The starting design is a 69-residue minibinder with three helices. Its target is a Roadblock/LAMTOR2 domain-containing protein from Methanoregulaceae, or possibly one domain of it.

Target sequence: MLKEKIKGYIERIKRIEGILDCALISRDGIMLGKSWEGEFNEPWLAAMCATLFASAESTSAILKLQPPDAVSIMIREKTIMVLGAGEKLLIVAIIGNAGTAAPGIPQLEGLAREIGGSF

Starting design: GITVREFLKMEFAKYDALMKSDELDKDQKRKIFKNFKRIANAHSNNFKIDEETKEEYKRLKKEFEKILQ

The two are predicted to dock like this:
Amino acid sequence: MLKEKIKGYIERIKRIEGILDCALISRDGIMLGKSWEGEFNEPWLAAMCATLFASAESTSAILKLQPPDAVSIMIREKTIMVLGAGEKLLIVAIIGNAGTAAPGIPQLEGLAREIGGSF
Amino acid sequence: GITVREFLKMEFAKYDALMKSDELDKDQKRKIFKNFKRIANAHSNNFKIDEETKEEYKRLKKEFEKILQ
Repeated sequence: MLKEKIKGYIERIKRIEGILDCALISRDGIMLGKSWEGEFNEPWLAAMCATLFASAESTSAILKLQPPDAVSIMIREKTIMVLGAGEKLLIVAIIGNAGTAAPGIPQLEGLAREIGGSF
Repeated sequence: GITVREFLKMEFAKYDALMKSDELDKDQKRKIFKNFKRIANAHSNNFKIDEETKEEYKRLKKEFEKILQ
């Protein structure tokens, strides 16, 4: 039941234009689901994505700004986007950068709000 | 590469300095303390953490709770 719900959301995120891969992680670094089949350093990925987002939140707090909605890591061919999905979850999305990555981002943001409301 | 213990030691030192800063108000510190806990949990959920590091976390957590009372 919970596994099926998470799998459904992973599939929906993966269908968004420009999304190469994605994961759903708790803000405490628990990997809930992922779209790739690799066995790669998942513990470090989960820990560091949660750390990255928490550090961005701390930076915003230092500046007396609202917490971030997302953090983007822009590299030559891809963007790694970590989005808040409510107070408990994060979405990690690997986005292809062919100059059209922007079209899928509003859909991803909308889905992040839906997922946050569902958990 | 850096170990989980070394990483957490560095993170603990950063958050300790922030929580003790005279230039941050309590609302800012409440948000920062929440993030301190999330970072610690993210590593303990994914790695075995040695007892020295666990005890340092507990000490800092209690200390930060007193700051925010």

All structures and effects described here come from computer prediction, not from measurement.

The binder's helix 2 runs along a helical stretch of the target, from P43 to I62, and reaches the target's loop residues R27 to I30. Helix 1 lies alongside, meeting target W44, M48, T51, S58 and I62. At one end, the binder's D25 forms a salt bridge with target K64.

## Position 47

Problem: Which direction does predicted binding move with F47M?

Solution: Sharply downward. The binder's F47, in the loop after helix 2, rests against target P43 and W44. With methionine, the model cannot place the binder reliably. A flat aromatic ring probably suits those two rings better than a flexible chain does. The starting design remains the running best.

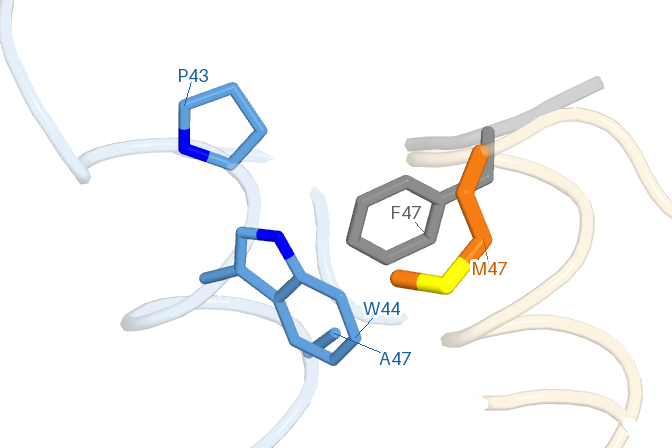
F47M beside target P43, W44 and A47, with the old side chain gray, the new one orange and the target's residues blue. Only one of the repeated predictions is pictured each time, with dashes for its possible hydrogen bonds; some don't hold up in repeat predictions, and the text doesn't count them.

## Position 38

Problem: For predicted binding, is the R38D variant an upgrade or a downgrade?

Solution: Neither; a sideways move, and it is not kept. On helix 2, R38 makes a salt bridge with target E57 and a hydrogen bond to the backbone of target E87, but lies against the like-charged target R27. Aspartate gives these up and faces the like-charged E57 instead. Binder K34 also ends up near R27, and binder N41 leaves target D28. The contacts do not explain why these losses cost so little.

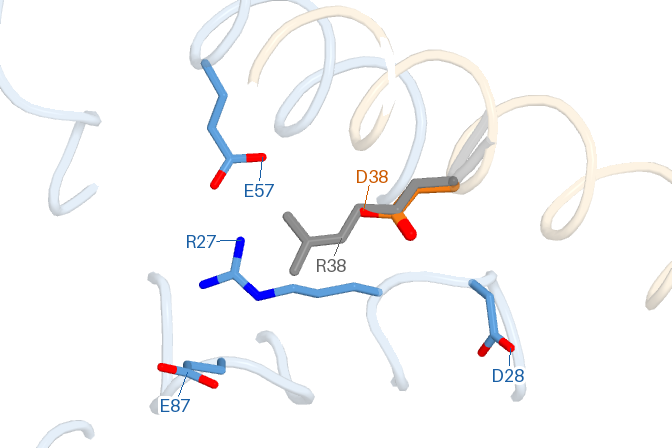
R38D with target R27, D28, E57 and E87.

## Position 28

Problem: Is the Q28D variant predicted to bind worse than the running best?

Solution: Yes, worse. Early in helix 2, Q28 hydrogen-bonds to the backbone of target A61 and I62 and leans on target K64. The variant has no dependable placement. Aspartate is shorter and cannot donate hydrogen bonds to backbone carbonyls, which may be why it fares worse. Glutamine stays.

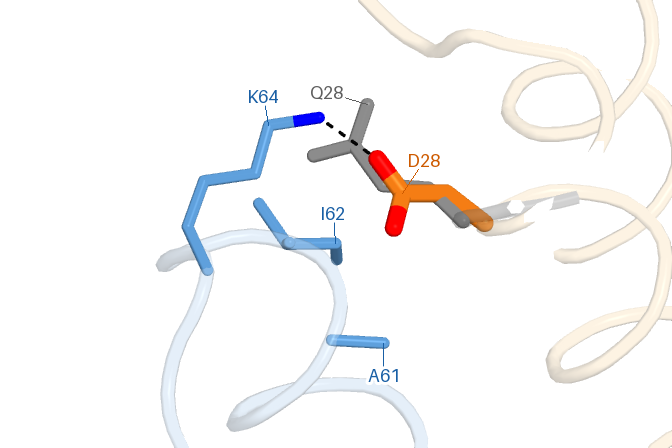
Q28D with target A61, I62 and K64.

## Positions 28 and 38

Problem: What is the predicted verdict on Q28Y/R38Y: tighter, looser, or the same binding?

Solution: Looser, so both are dropped. Bulky rings replace the glutamine that grips the target's backbone and the arginine that pairs with target E57, and the binder's position becomes uncertain. Neither swap can be blamed alone, though losing the glutamine's hydrogen bonds would fit Q28D as well.

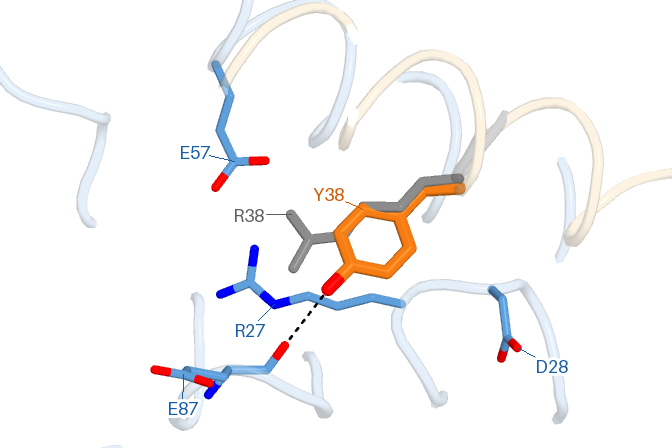
R38Y with target R27, D28, E57 and E87.

## Position 43

Problem: Which way does modelled binding move with H43F?

Solution: Upward. On helix 2, H43 touches only target A47. Phenylalanine keeps that contact and also reaches target W44. A nonpolar ring likely suits this greasy patch better than histidine, whose nitrogens need polar partners. This design becomes the running best.

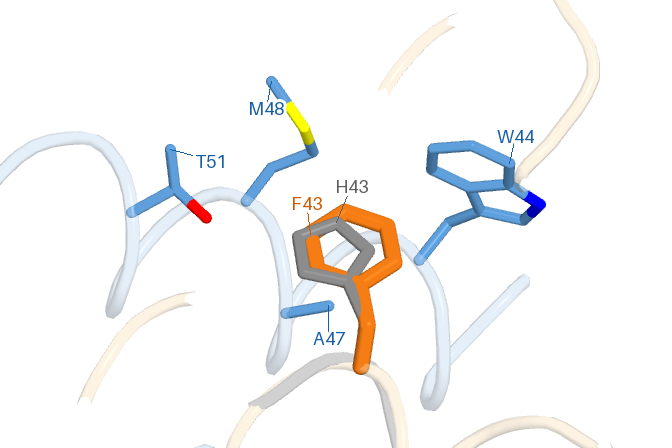
H43F with target W44, A47, M48 and T51.

## Positions 14, 21, 44 and 58

Problem: Is K14L/S21D/S44F/K58R an upgrade or a downgrade for expected binding?

Solution: A downgrade, and it is discarded. These binder positions lie in helix 1, the following loop, helix 2 and helix 3, and none holds a lasting target contact before or after. Binder K34 and R38 gain salt bridges to target E87, while binder A42 stops nestling against target D28. These mixed shifts give no clear cause.

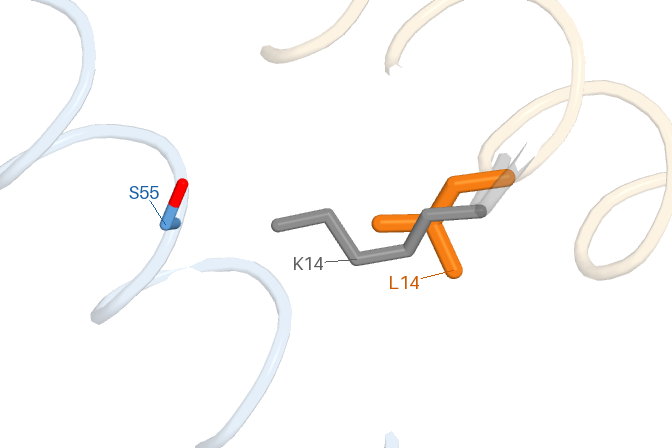
K14L with target S55.

## Positions 4, 31, 43 and 45

Problem: Is V4I/K31E/F43W/N45M predicted to bind worse than the running best?

Solution: Yes, far worse, and none is kept. Binder V4 and F43 both touch target W44, binder K31 lies against target A61, and binder N45 hydrogen-bonds to the backbone of target D28. The model finds no convincing arrangement for the variant. Crowding near W44, the reversed charge or the loss of asparagine's amide could each contribute.

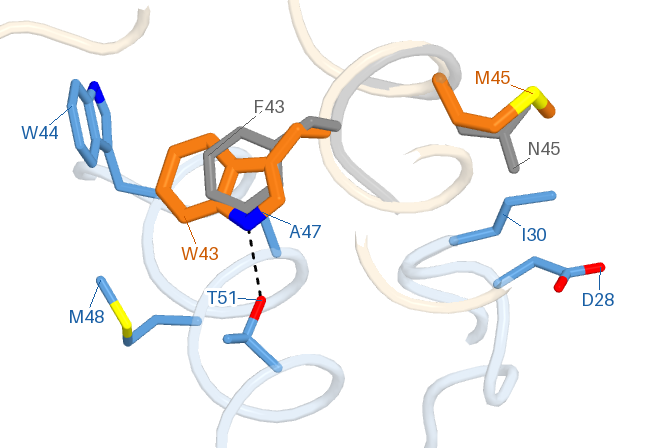
F43W and N45M with target D28, I30, W44, A47, M48 and T51.

## Position 4

Problem: What is the computed verdict on V4P: tighter, looser, or the same?

Solution: Tighter, making this the running best. Valine and proline both sit against target W44, so the contacts alone do not explain the gain. Proline is well tolerated at the start of a helix, and here it may steady helix 1 while offering its ring to the tryptophan.

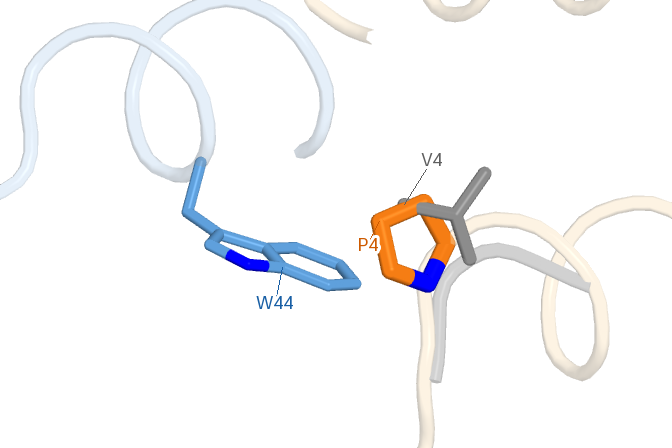
V4P with target W44.

## Position 15

Problem: In which direction does Y15F move predicted binding?

Solution: Downward. Y15, on helix 1, lies against target S58 and hydrogen-bonds to it. Phenylalanine lacks the hydroxyl and only grazes the serine. The hydroxyl therefore seems to hold the ring at this polar spot, and tyrosine stays.

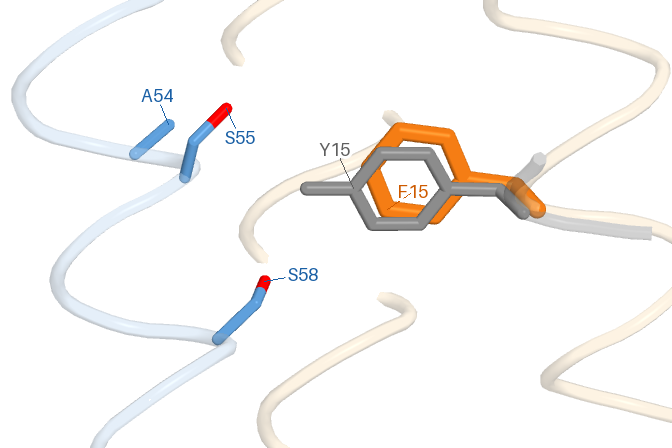
Y15F with target A54, S55 and S58.

## Position 38 again

Problem: With F43 and P4 now in the binder, is R38D a predicted upgrade or downgrade?

Solution: A downgrade, so arginine stays. Again the salt bridge to target E57 and the bond to the backbone of target E87 disappear, leaving aspartate near E57 and binder K34 near target R27, both like-charge pairings. Similar changes made little difference earlier, so their cost appears to depend on the rest of the design.

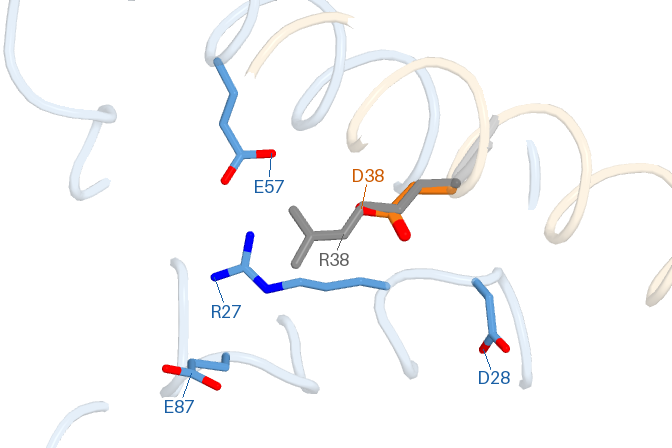
R38D with target R27, D28, E57 and E87.

## Positions 9 and 21

Problem: Is K9R/S21D expected to bind worse than the running best?

Solution: No, it's better, and both swaps carry forward. Neither position, in helix 1 or the following loop, keeps in touch with the target before or after. Binder N41 gains a hydrogen bond to target D28, hinting at an indirect effect. The credit cannot be divided, and S21D also appeared in an earlier design that fared worse.

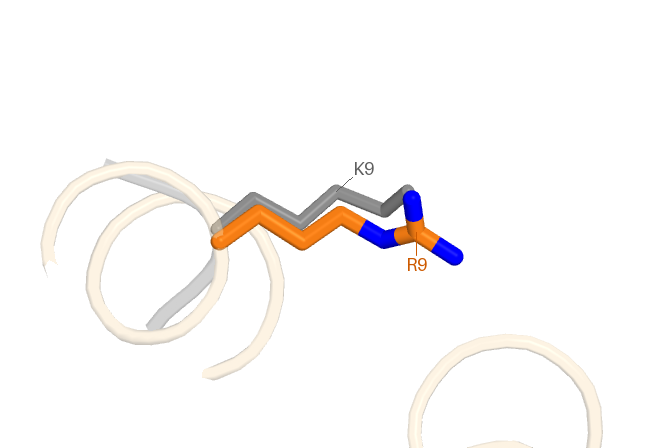
K9R, with no target residue close enough to draw.

## Positions 43 and 45

Problem: Is modelled binding tighter, looser, or the same with F43Y/N45Q?

Solution: Much looser, and both are dropped. Tyrosine adds a hydroxyl to the ring that meets target W44 and A47. Glutamine lengthens the side chain that bonds to the backbone of target D28 and touches target I30. No reliable complex emerges. Either site may need a close fit, but the pair cannot show which.

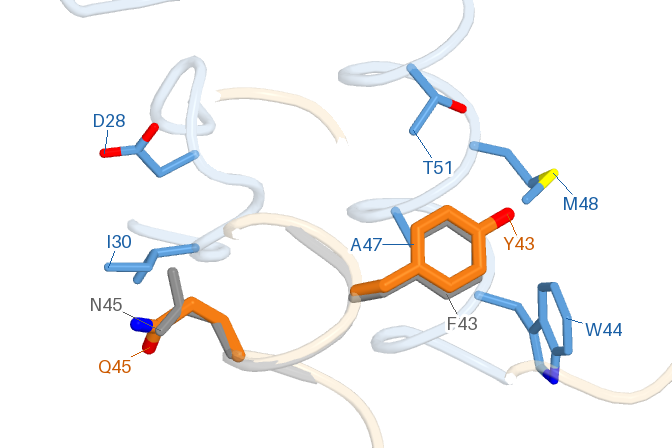
F43Y and N45Q with target D28, I30, W44, A47, M48 and T51.

## Position 46

Problem: Which direction does computed binding take with N46M?

Solution: Steeply downward. At the end of helix 2, N46 hydrogen-bonds to the backbone of target G29 and touches target P43. Methionine cannot supply that bond, and the model no longer settles on a placement. The short amide probably anchors this end of the helix, and it stays.

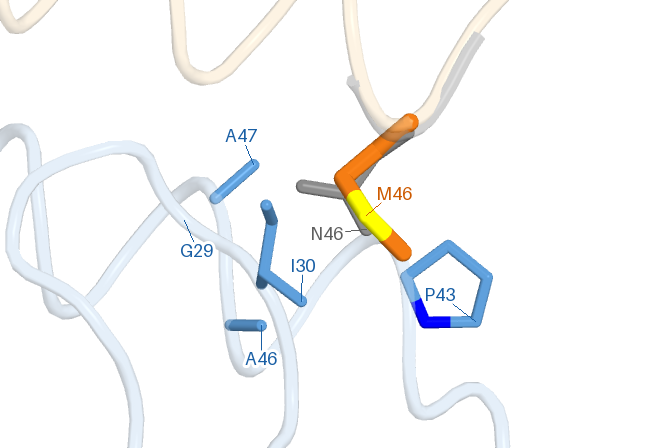
N46M with target G29, I30, P43, A46 and A47.

## Position 7

Problem: Is F7N an upgrade or a downgrade for predicted binding?

Solution: A downgrade, so it is not kept. F7, on helix 1, covers target M48 and T51, whereas asparagine only brushes target W44 and M48. Binder F43 shifts from target W44 and A47 to M48, and binder F47 picks up A47. The neighboring rings seem to move toward a gap that the small polar residue cannot fill.

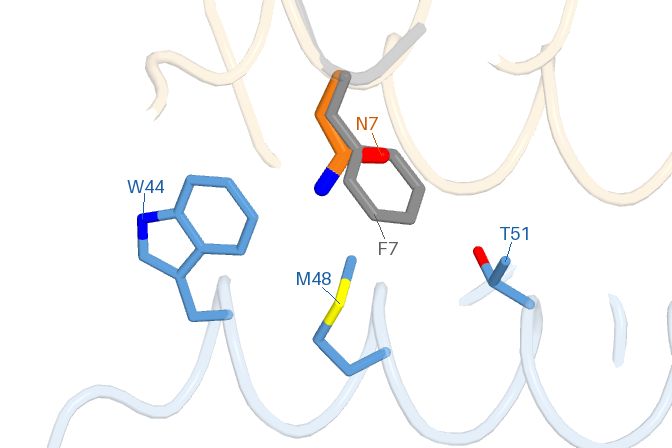
F7N with target W44, M48 and T51.

## Position 10

Problem: Is M10G predicted to bind worse than the running best?

Solution: No, it's better, and it becomes the running best. Neither residue at this helix 1 position has a persistent target contact. Glycine usually destabilizes helices, and the contacts leave the gain unexplained.

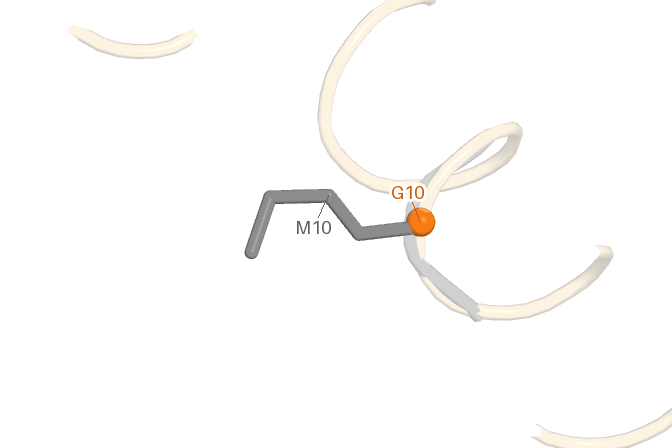
M10G, with no target residue close enough to draw.

## Position 66

Problem: What is the predicted verdict on K66E: tighter, looser, or the same?

Solution: About the same, so the running best stands. This helix 3 position stays clear of the target with either residue, which is probably why reversing its charge matters little.

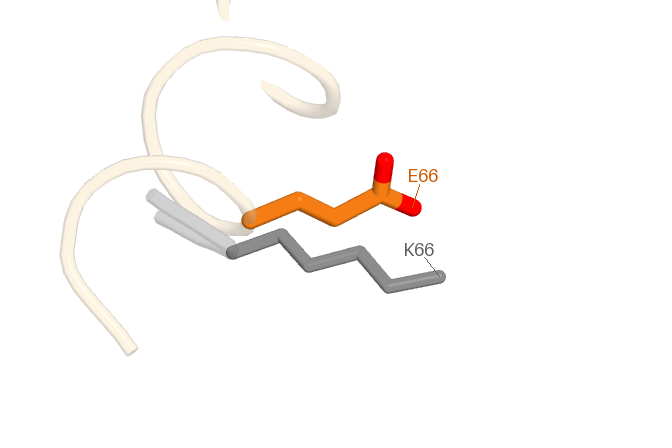
K66E, with no target residue close enough to draw.

## Positions 7, 35, 42 and 47

Problem: Where does expected binding move with F7M/N35G/A42V/F47V?

Solution: Far downward, and the set is discarded. It removes the rings at binder positions 7 and 47, strips N35 of its hydrogen bonds to target A54 and S58, and adds bulk where binder A42 bonds backbone to backbone with target D28. The binder's placement becomes unreliable. Earlier single swaps suggest that losing the rings matters, but no swap is isolated here.

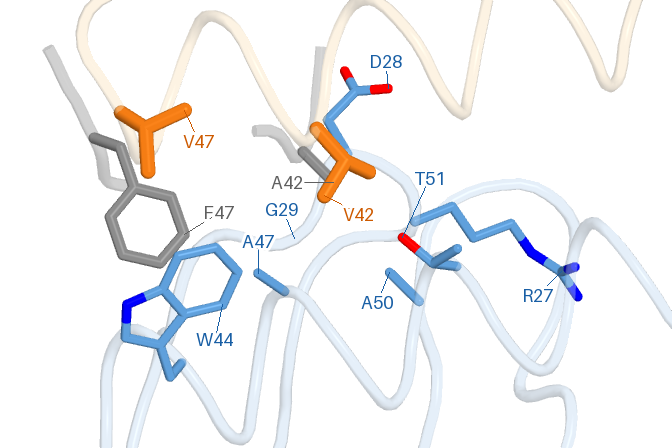
A42V and F47V with target R27, D28, G29, W44, A47, A50 and T51.

## Positions 12 and 56

Problem: For modelled binding, is F12L/E56L an upgrade or a downgrade?

Solution: Neither; a sideways move that is not carried forward. These positions, in helices 1 and 3, make no regular contact with the target before or after, which fits the flat result.

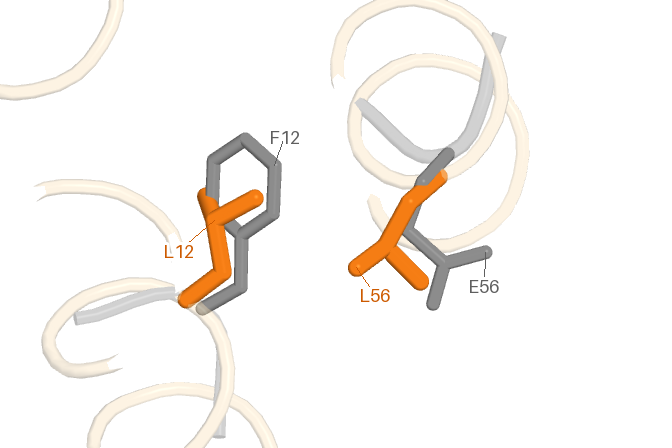
F12L and E56L, with no target residue close enough to draw.

## Positions 17, 22, 35 and 66

Problem: Is A17G/D22P/N35Q/K66E predicted to bind worse than the running best?

Solution: No, it's better, and all are kept. Only position 35, on helix 2, steadily meets the target. Asparagine hydrogen-bonds to target S58 and the backbone of target A54. The longer glutamine gives up those bonds and lies against A54 and target E57. That fit may help, but so might the swaps in helix 1 and the following loop. K66E alone made little difference earlier.

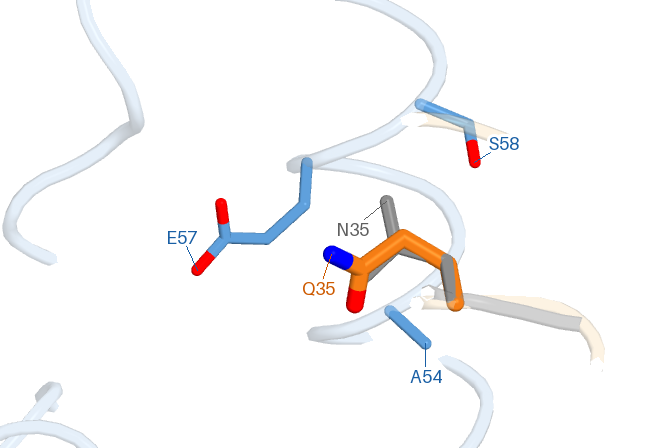
N35Q with target A54, E57 and S58.

## The overall best

That last design is the overall best, carrying V4P/K9R/M10G/A17G/S21D/D22P/N35Q/H43F/K66E. It is predicted to bind far better than the start, with a confidently modelled interface.

Final design: GITPREFLRGEFAKYDGLMKDPELDKDQKRKIFKQFKRIANAFSNNFKIDEETKEEYKRLKKEFEEILQ

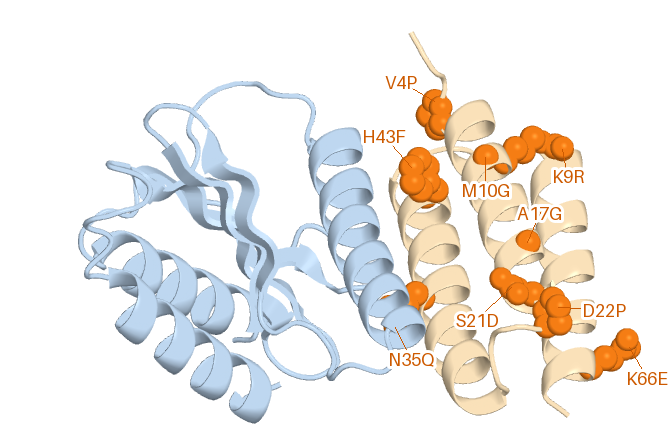
The whole final complex, with the target pale blue, the binder pale orange and the side chains that differ from the start as orange spheres.

## What this target wants

The predictions favor nonpolar rings over the target's P43, W44, A47, M48 and T51: phenylalanine at binder positions 7, 43 and 47, and proline at 4. Around this patch they favor precise hydrogen bonds, from binder N46 to the backbone of target G29, Y15 to target S58, and Q28 to the backbone of target A61 and I62.

The best design also holds target D28 with binder N41, A42 and N45, pairs binder K34 and R38 with target E87, and pairs binder D25 with target K64. Its Q35 lies over target A54 and E57. Most of these were never changed alone, so their individual worth is less certain.

The predictions argue against asparagine at 7, methionine at 46 or 47, aspartate at 28 and removing the hydroxyl at 15. Aspartate at 38 is neutral at best, and enlarging 43 and 45 together is strongly disfavored. Swaps away from the interface can move predicted binding either way, so each needs checking in the design that will carry it.